Student: The target is an HMA domain-containing protein from Sulfuricurvum: MGRIILGMLLVSSLMYGREWTLHIEGMHCIACTLAVKKALYGVKGVTNAKVNFKTQTAVVTADETVTLRMMQDAVQQTGYTANALIRH

The starting antibody Fv is: VH: QITLKESGPTLVKPTQTLTLTCTVSGFSRSSLFVNWIRQPPGKALEWLGVIFVFGFKLYNAAFMSRLTITKDNSKNQVVLTMNNMDPVDTATYYCARPNEGKDSFALGYWGQGTLVTVSS VL: DIQMTQSPSSLSASVGDRVTITCKASQDISQELAWYQQKPGKAPKLLIYDASNRHTGVPDRFSGSGYGTDFTFTISSLQPEDIATYFCQQYYSLSDTFGQGTKLEIK

In silico complex, binder last:
């Protein structure tokens, strides 16, 4: 009983949410990455976002309440377009 | 060498519109990416808003009904317009921006600041 | 808005003392926090970005730590030129907020 409960608590404490990799169409400057990053942090449930200009991607860590559409809508505000490459 | 400089100092009367210009120099190609921040005398800094390189804007909700940030790339200028000024808006106003090439919003470049006084 | 609460509001210390200032965020802001120094009549100067990284040219005696809601700024050995107001800024949310500042004086 106690060992099973402890094991379940350890697994829960290691879960950080889900990771997305998005392609960001049309980023044409390094400073544009900060606009995309700020927009993604505006999505409730996003805990981390790293935007890479060279690869035109954003790697987003988010809880289960965050959908692809929510992130796409946020990025659209910057004038760029986000599409899913990988969902983890 | 990146520099930012606010216009002014400025005296306005209550209800008038404030217009401040931030002139940005020393960039090779960027990049009117400018935050506006103010500091009332003896008080905390207040973030007002930001304009990003290609026109995306964010405003502090407390000011967004009377605040507009625009830019003129041909003059390397970012313009703050704030309507319906009140004596409580008396503050030093700064333009500032993040360092080039860092994945951080921390503000490494600041103008010297400009005093805006709102009084009858 | 995310509220940033600094402690203490003011502080008096001797040259050579270790000085610690804290910021608490009203919600998790990851590492999206900077520390600034402001001397009277001057614009703020960036010291620490992303909670723990020293900005270029900032002396080693300045450091920062923290993640989530609790952040600490430290001056390891206070120098006379460190008289200033220090404050934090969060840039996690769409609207940035600043702490109210800590006025540091030397005895």
């Amino acid at each position: 009983m106690g060992r099973i409960i402890l094991g379940m608590l350890l697994v829960s404490s290691l879960m950080y949410g889900r990771e997305w990799t998005l392609h960001i169409e049309g980023m044409h400057c390094i400073a544009c990455t900060l606009a995309v990053k700020k927009a993604l942090y505006g999505v409730k449930g996003v805990t981390n976002a790293k935007v890479n200009f060279k690869t035109q991607t954003a790697v987003v860590t988010a809880d289960e309440t965050v959908t692809l559409r929510m992130m796409q809508d946020a990025v659209q505000q910057t004038g760029y377009t986000a599409n899913a490459l990988i969902r983890h | 060498q990146i520099t930012l400089k606010e216009s002014g100092p400025t005296l306005v009367k209550p209800t008038q519109t404030l217009t401040l210009t931030c002139t940005v120099s020393g960039f090779s190609r960027s990049s009117l990416f400018v935050n506006w921040i103010r500091q009332p005398p003896g008080k905390a800094l207040e973030w007002l808003g930001v304009i990003f390189v290609f026109g995306f804007k964010l405003y502090n909700a407390a000011f967004m009904s009377r605040l507009t940030i625009t830019k003129d790339n041909s003059k390397n200028q970012v313009v703050l317009t704030m309507n319906n000024m009140d004596p409580v808006d008396t503050a030093t106003y700064y333009c500032a921006r993040p360092n080039e090439g860092k994945d951080s919003f921390a503000l490494g470049y600041w103008g010297q600041g400009t005093l805006v006084t709102v009084s009858s | 808005d995310i509220q940033m609460t600094q402690s203490p509001s003011s502080l008096s210390a001797s040259v050579g003392d270790r000085v610690t200032i804290t910021c608490k965020a009203s919600q998790d802001i990851s590492q999206e926090l900077a520390w600034y120094q402001q001397k009277p009549g001057k614009a703020p100067k960036l010291l620490i970005y992303d909670a723990s990284n020293r900005h270029t040219g900032v002396p080693d005696r300045f450091s920062g730590s923290g993640y989530g809601t609790d952040f600490t700024f430290t001056i390891s050995s206070l120098q006379p030129e460190d008289i200033a107001t220090y404050f934090c800024q969060q840039y996690y949310s769409l609207s940035d907020t600043f702490g109210q500042g800590t006025k540091l004086e030397i005895k």

Tutor: Everything said here about structures and binding comes from computational prediction rather than measurement.

Student: Numbering each chain sequentially, the first design is heavy F52L. Phe52 lies against target Leu34, Ala35 and Lys38. What happens?

Tutor: It is predicted to bind far worse, with no reliable placement on the target. Leucine probably cannot cover this stretch of helix as the ring does.

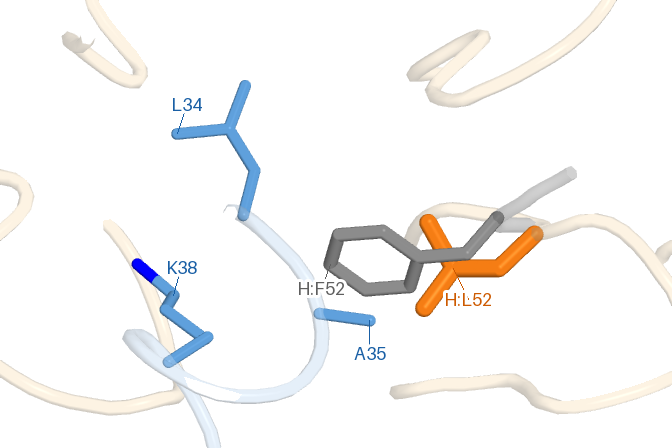
Heavy F52L with target Leu34, Ala35 and Lys38; close-ups show the old side chain in gray, the new in orange and target residues in blue. Here and below, any dashes link polar atoms that lie close in one sampled model; a bond that most other predictions lack is treated as absent in the text.

Student: Heavy Asp103 meets target Lys37 through packing, a salt bridge and a backbone hydrogen bond. What about D103P?

Tutor: The substitution is predicted to be tolerated, without gain, so the parent sequence stays. Proline only grazes target Ile30, Thr33 and Leu34. The contacts don't explain why losing those bonds costs nothing.

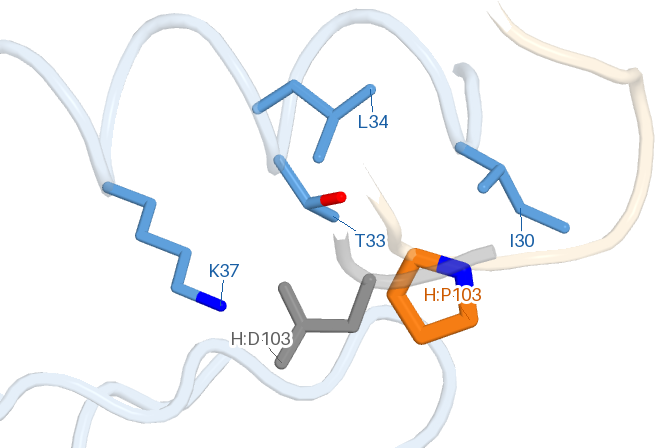
Heavy D103P with target Ile30, Thr33, Leu34 and Lys37.

Student: Heavy Phe56 rests on target Ala35, Gln77 and Thr78. How does F56T fare?

Tutor: It is predicted to be very damaging, and no convincing complex emerges. Threonine is probably too short to span residues from two helical segments.

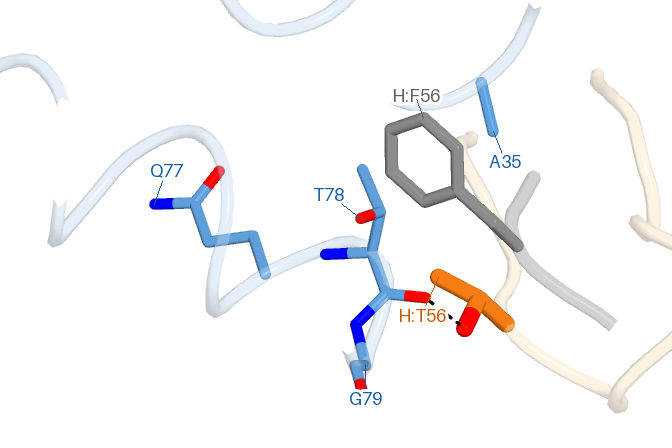
Heavy F56T with target Ala35, Gln77, Thr78 and Gly79.

Student: And heavy F56Y, starting from those same contacts?

Tutor: This design is predicted to bind better and becomes the parent sequence. Tyr56 keeps target Gln77 and Thr78 and touches Ala39 in place of Ala35. The ring likely preserves the packing, while the hydroxyl may suit the partly polar surroundings, though no hydrogen bond appears.

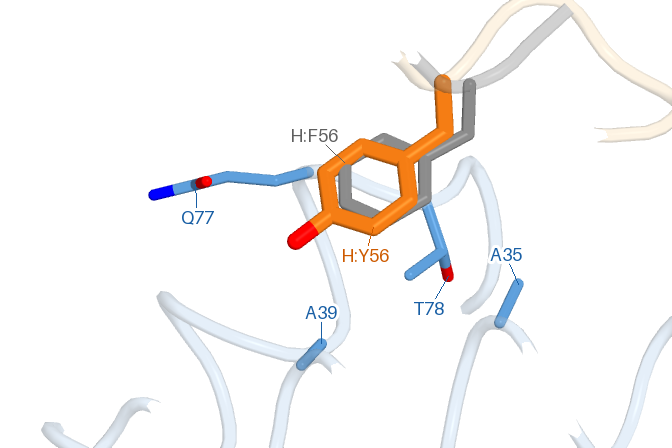
Heavy F56Y with target Ala35, Ala39, Gln77 and Thr78.

Student: Light Leu94 sits against target Lys38 and Gly42. What does L94T do?

Tutor: It is predicted to be harmless but no improvement, so leucine stays. Threonine only brushes the same residues, suggesting that close packing here contributes little.

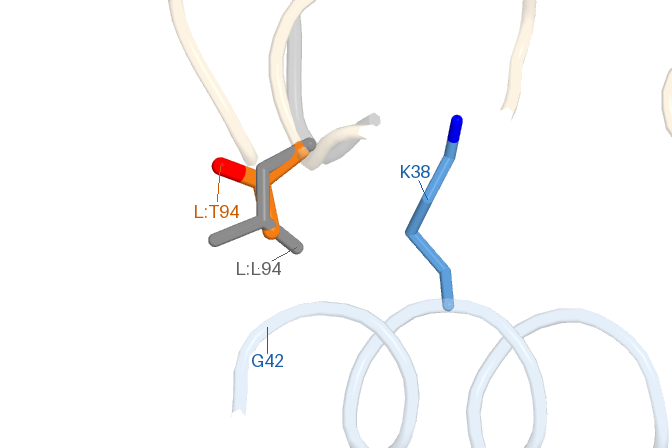
Light L94T with target Lys38 and Gly42.

Student: In the parent sequence, heavy Val53 just reaches target Ala31. What about V53M?

Tutor: The design is predicted to bind about as well, and valine is retained. Methionine settles against target Cys29 and Cys32, but the cost of ordering a flexible side chain may cancel the added contact.

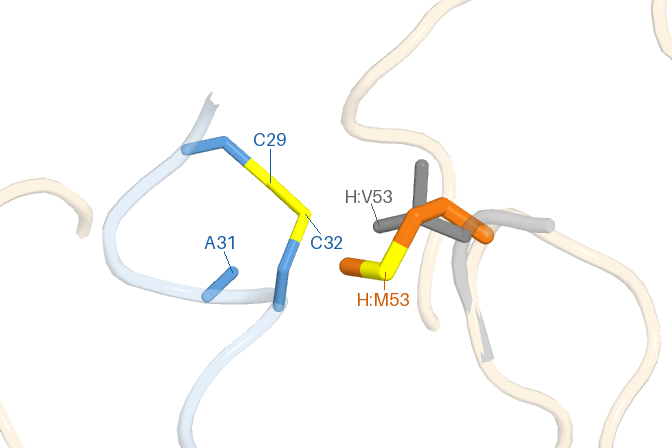
Heavy V53M with target Cys29, Ala31 and Cys32.

Student: Heavy F52W replaces the phenylalanine on target Leu34, Ala35 and Lys38. What follows?

Tutor: Tryptophan is predicted to be very harmful, leaving the binding arrangement uncertain. Since leucine also fares badly, the site seems to need phenylalanine's particular size and shape.

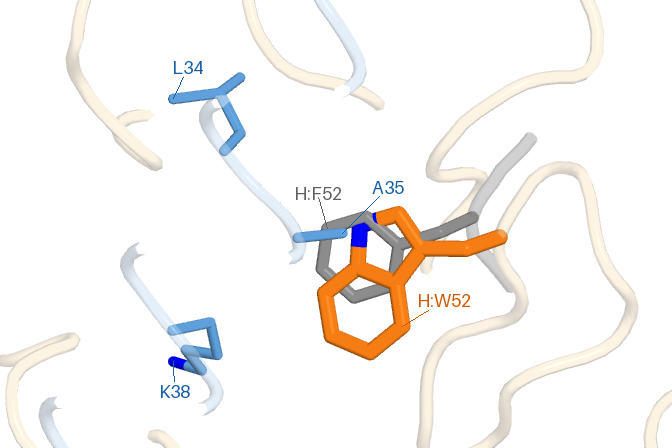
Heavy F52W with target Leu34, Ala35 and Lys38.

Student: Heavy Tyr56 contacts target Ala39, Gln77 and Thr78. How does Y56M compare?

Tutor: It is predicted to bind worse. Methionine makes only glancing contact with target Ala35 and Gln77, presumably having the reach but lacking a ring's broad face.

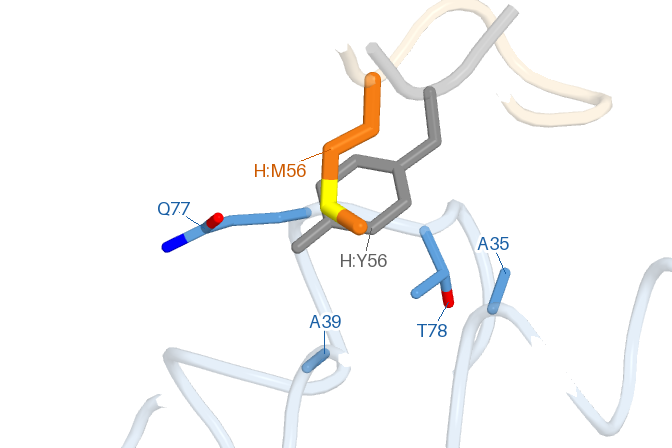
Heavy Y56M with target Ala35, Ala39, Gln77 and Thr78.

Student: Heavy Leu58 leans on target Lys38. What happens with L58W?

Tutor: That substitution is predicted to be severely damaging, and the Fv has no dependable position. The bulky indole may crowd target Lys38, which both antibody chains already surround.

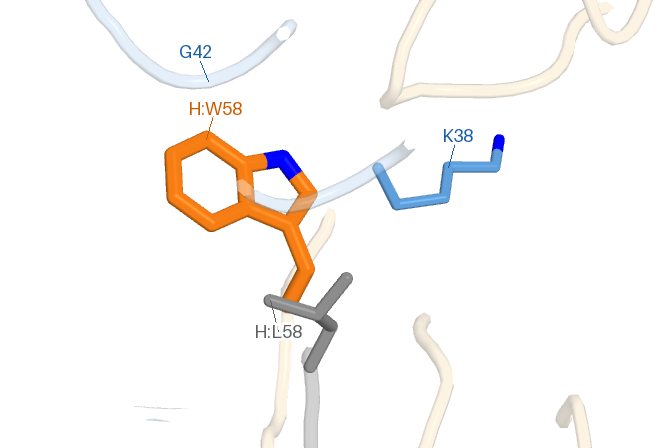
Heavy L58W with target Lys38 and Gly42.

Student: What about heavy Y56L, replacing the tyrosine beside target Ala39, Gln77 and Thr78?

Tutor: With leucine, the design is predicted to bind much worse, and its contacts cannot be assigned with confidence. Hydrophobicity alone apparently cannot replace a long, flat side chain.

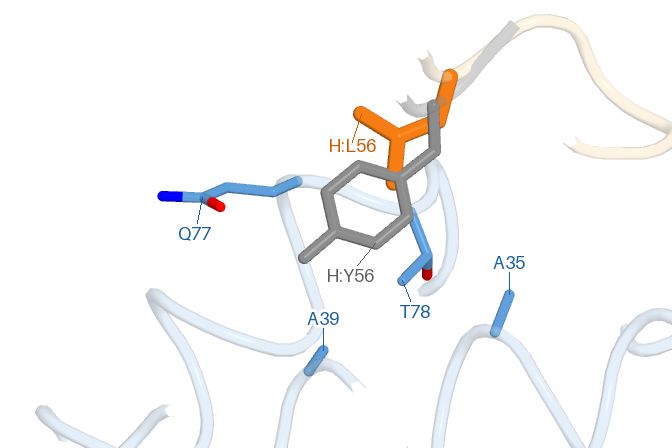
Heavy Y56L with target Ala35, Ala39, Gln77 and Thr78.

Student: Light Asp96 forms a salt bridge with target Lys38. How does D96S fare?

Tutor: It is predicted to be highly harmful, yielding no trustworthy complex. Neutral serine probably leaves the enclosed lysine's charge unbalanced. Compare heavy D103P: salt bridges need not be equally valuable.

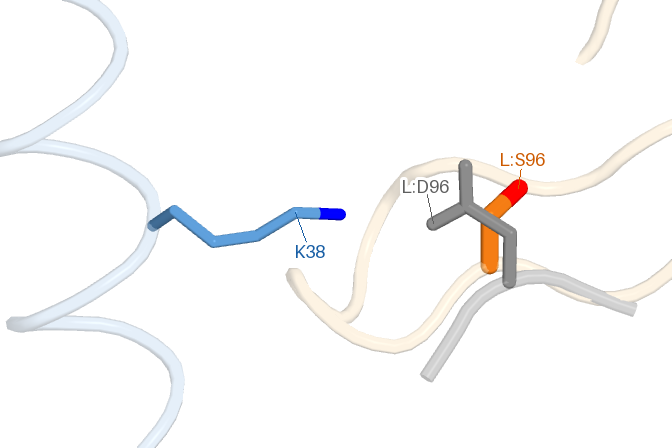
Light D96S with target Lys38.

Student: Heavy Y56N puts an amide where tyrosine meets target Ala39, Gln77 and Thr78. What is the result?

Tutor: The design is predicted to bind far worse, without a well-defined binding mode. Polarity alone seems insufficient too, so the substitutions here collectively point to an aromatic ring.

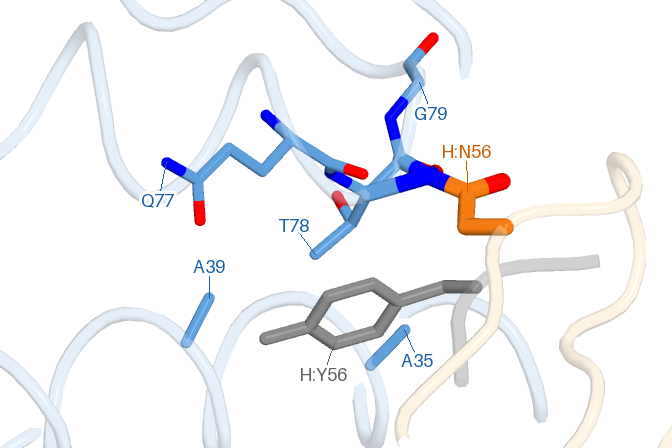
Heavy Y56N with target Ala35, Ala39, Gln77, Thr78 and Gly79.

Student: Light Glu32 makes a salt bridge to target Lys37 and lies against target Tyr41. What does E32Y do?

Tutor: Tyrosine here is predicted to be very damaging, and no reliable interface remains to inspect. Lost charge pairing, added bulk or both could be responsible.

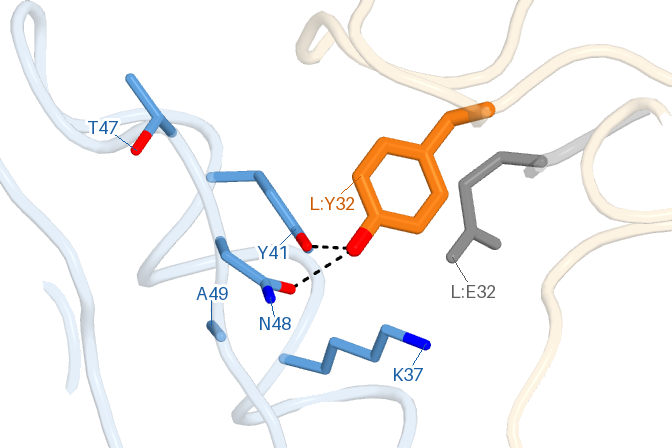
Light E32Y with target Lys37, Tyr41, Thr47, Asn48 and Ala49.

Student: Heavy Phe33 touches target Ala31 and Leu34. What about F33L?

Tutor: It is predicted to be helpful, and joins heavy F56Y in the parent sequence. Leu33 keeps only target Leu34, while light Ser30 gains a hydrogen bond to the backbone of target Thr47. A smaller hydrophobic side chain may let the Fv settle more comfortably.

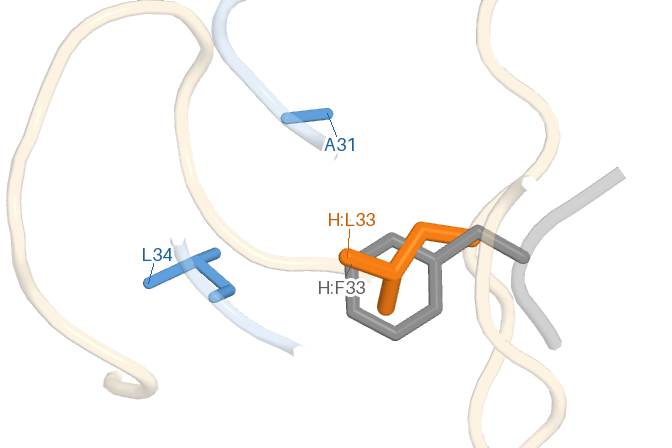
Heavy F33L with target Ala31 and Leu34.

Student: Heavy Phe54 now rests against target His28 and Tyr80. How does F54K compare?

Tutor: The substitution is predicted to be advantageous and is carried forward. Lys54 lies along target Gly79 and Tyr80 and hydrogen-bonds to the Gly79 backbone, although the light Ser30 bond disappears. Lysine probably suits this loop because its hydrocarbon stem still packs while it adds a hydrogen bond donor that the ring lacks.

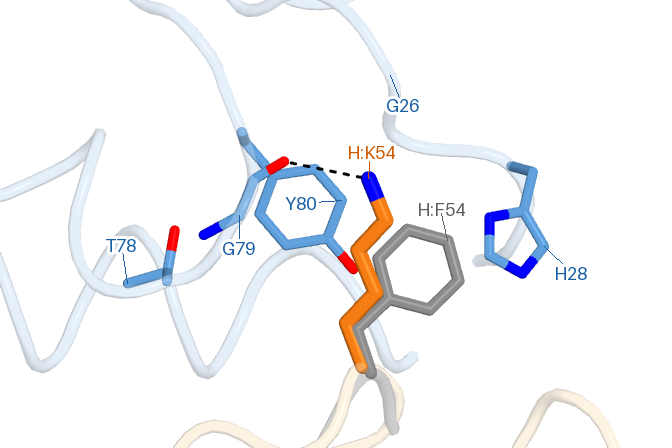
Heavy F54K with target Gly26, His28, Thr78, Gly79 and Tyr80.

Student: Which design comes out best overall?

Tutor: The one combining heavy F33L, F54K and F56Y with the unchanged light chain. It is predicted to bind far better than the start, with a confidently modelled interface.

Its sequence is: VH: QITLKESGPTLVKPTQTLTLTCTVSGFSRSSLLVNWIRQPPGKALEWLGVIFVKGYKLYNAAFMSRLTITKDNSKNQVVLTMNNMDPVDTATYYCARPNEGKDSFALGYWGQGTLVTVSS VL: DIQMTQSPSSLSASVGDRVTITCKASQDISQELAWYQQKPGKAPKLLIYDASNRHTGVPDRFSGSGYGTDFTFTISSLQPEDIATYFCQQYYSLSDTFGQGTKLEIK

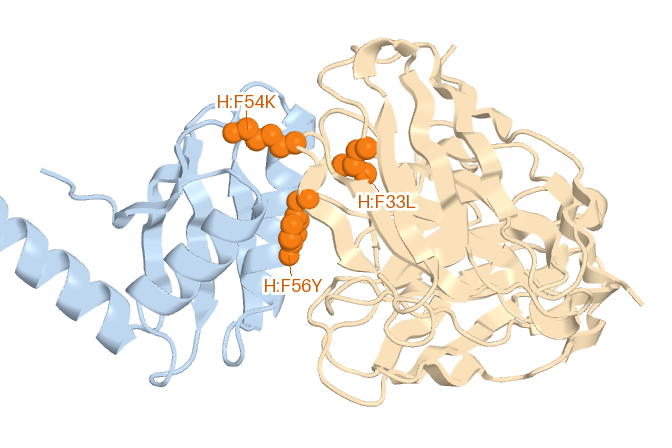
The whole final complex, with the target in pale blue, the binder in pale orange and side chains that differ from the start as orange spheres.

Student: What does this target want from a binder?

Tutor: The predictions favor closely fitted packing on the helix bearing target Leu34, Lys37, Lys38 and Tyr41, with acidic partners for its lysines: light Asp96 for Lys38 and light Glu32 for Lys37. Heavy Phe105 and light Tyr91, Tyr92 and Ser93 also contact this helix, though no substitution tests them.

On the heavy chain, they favor phenylalanine at 52, an aromatic ring at 56, preferably tyrosine, the smaller leucine at 33, and lysine at 54 to reach the target's loop backbone. Heavy 53, heavy 103 and light 94 look more forgiving, each on the evidence of one substitution. The changes they disfavor are tryptophan at heavy 52 or 58, leucine at heavy 52, loss of the ring at heavy 56, and replacement of either light-chain acid.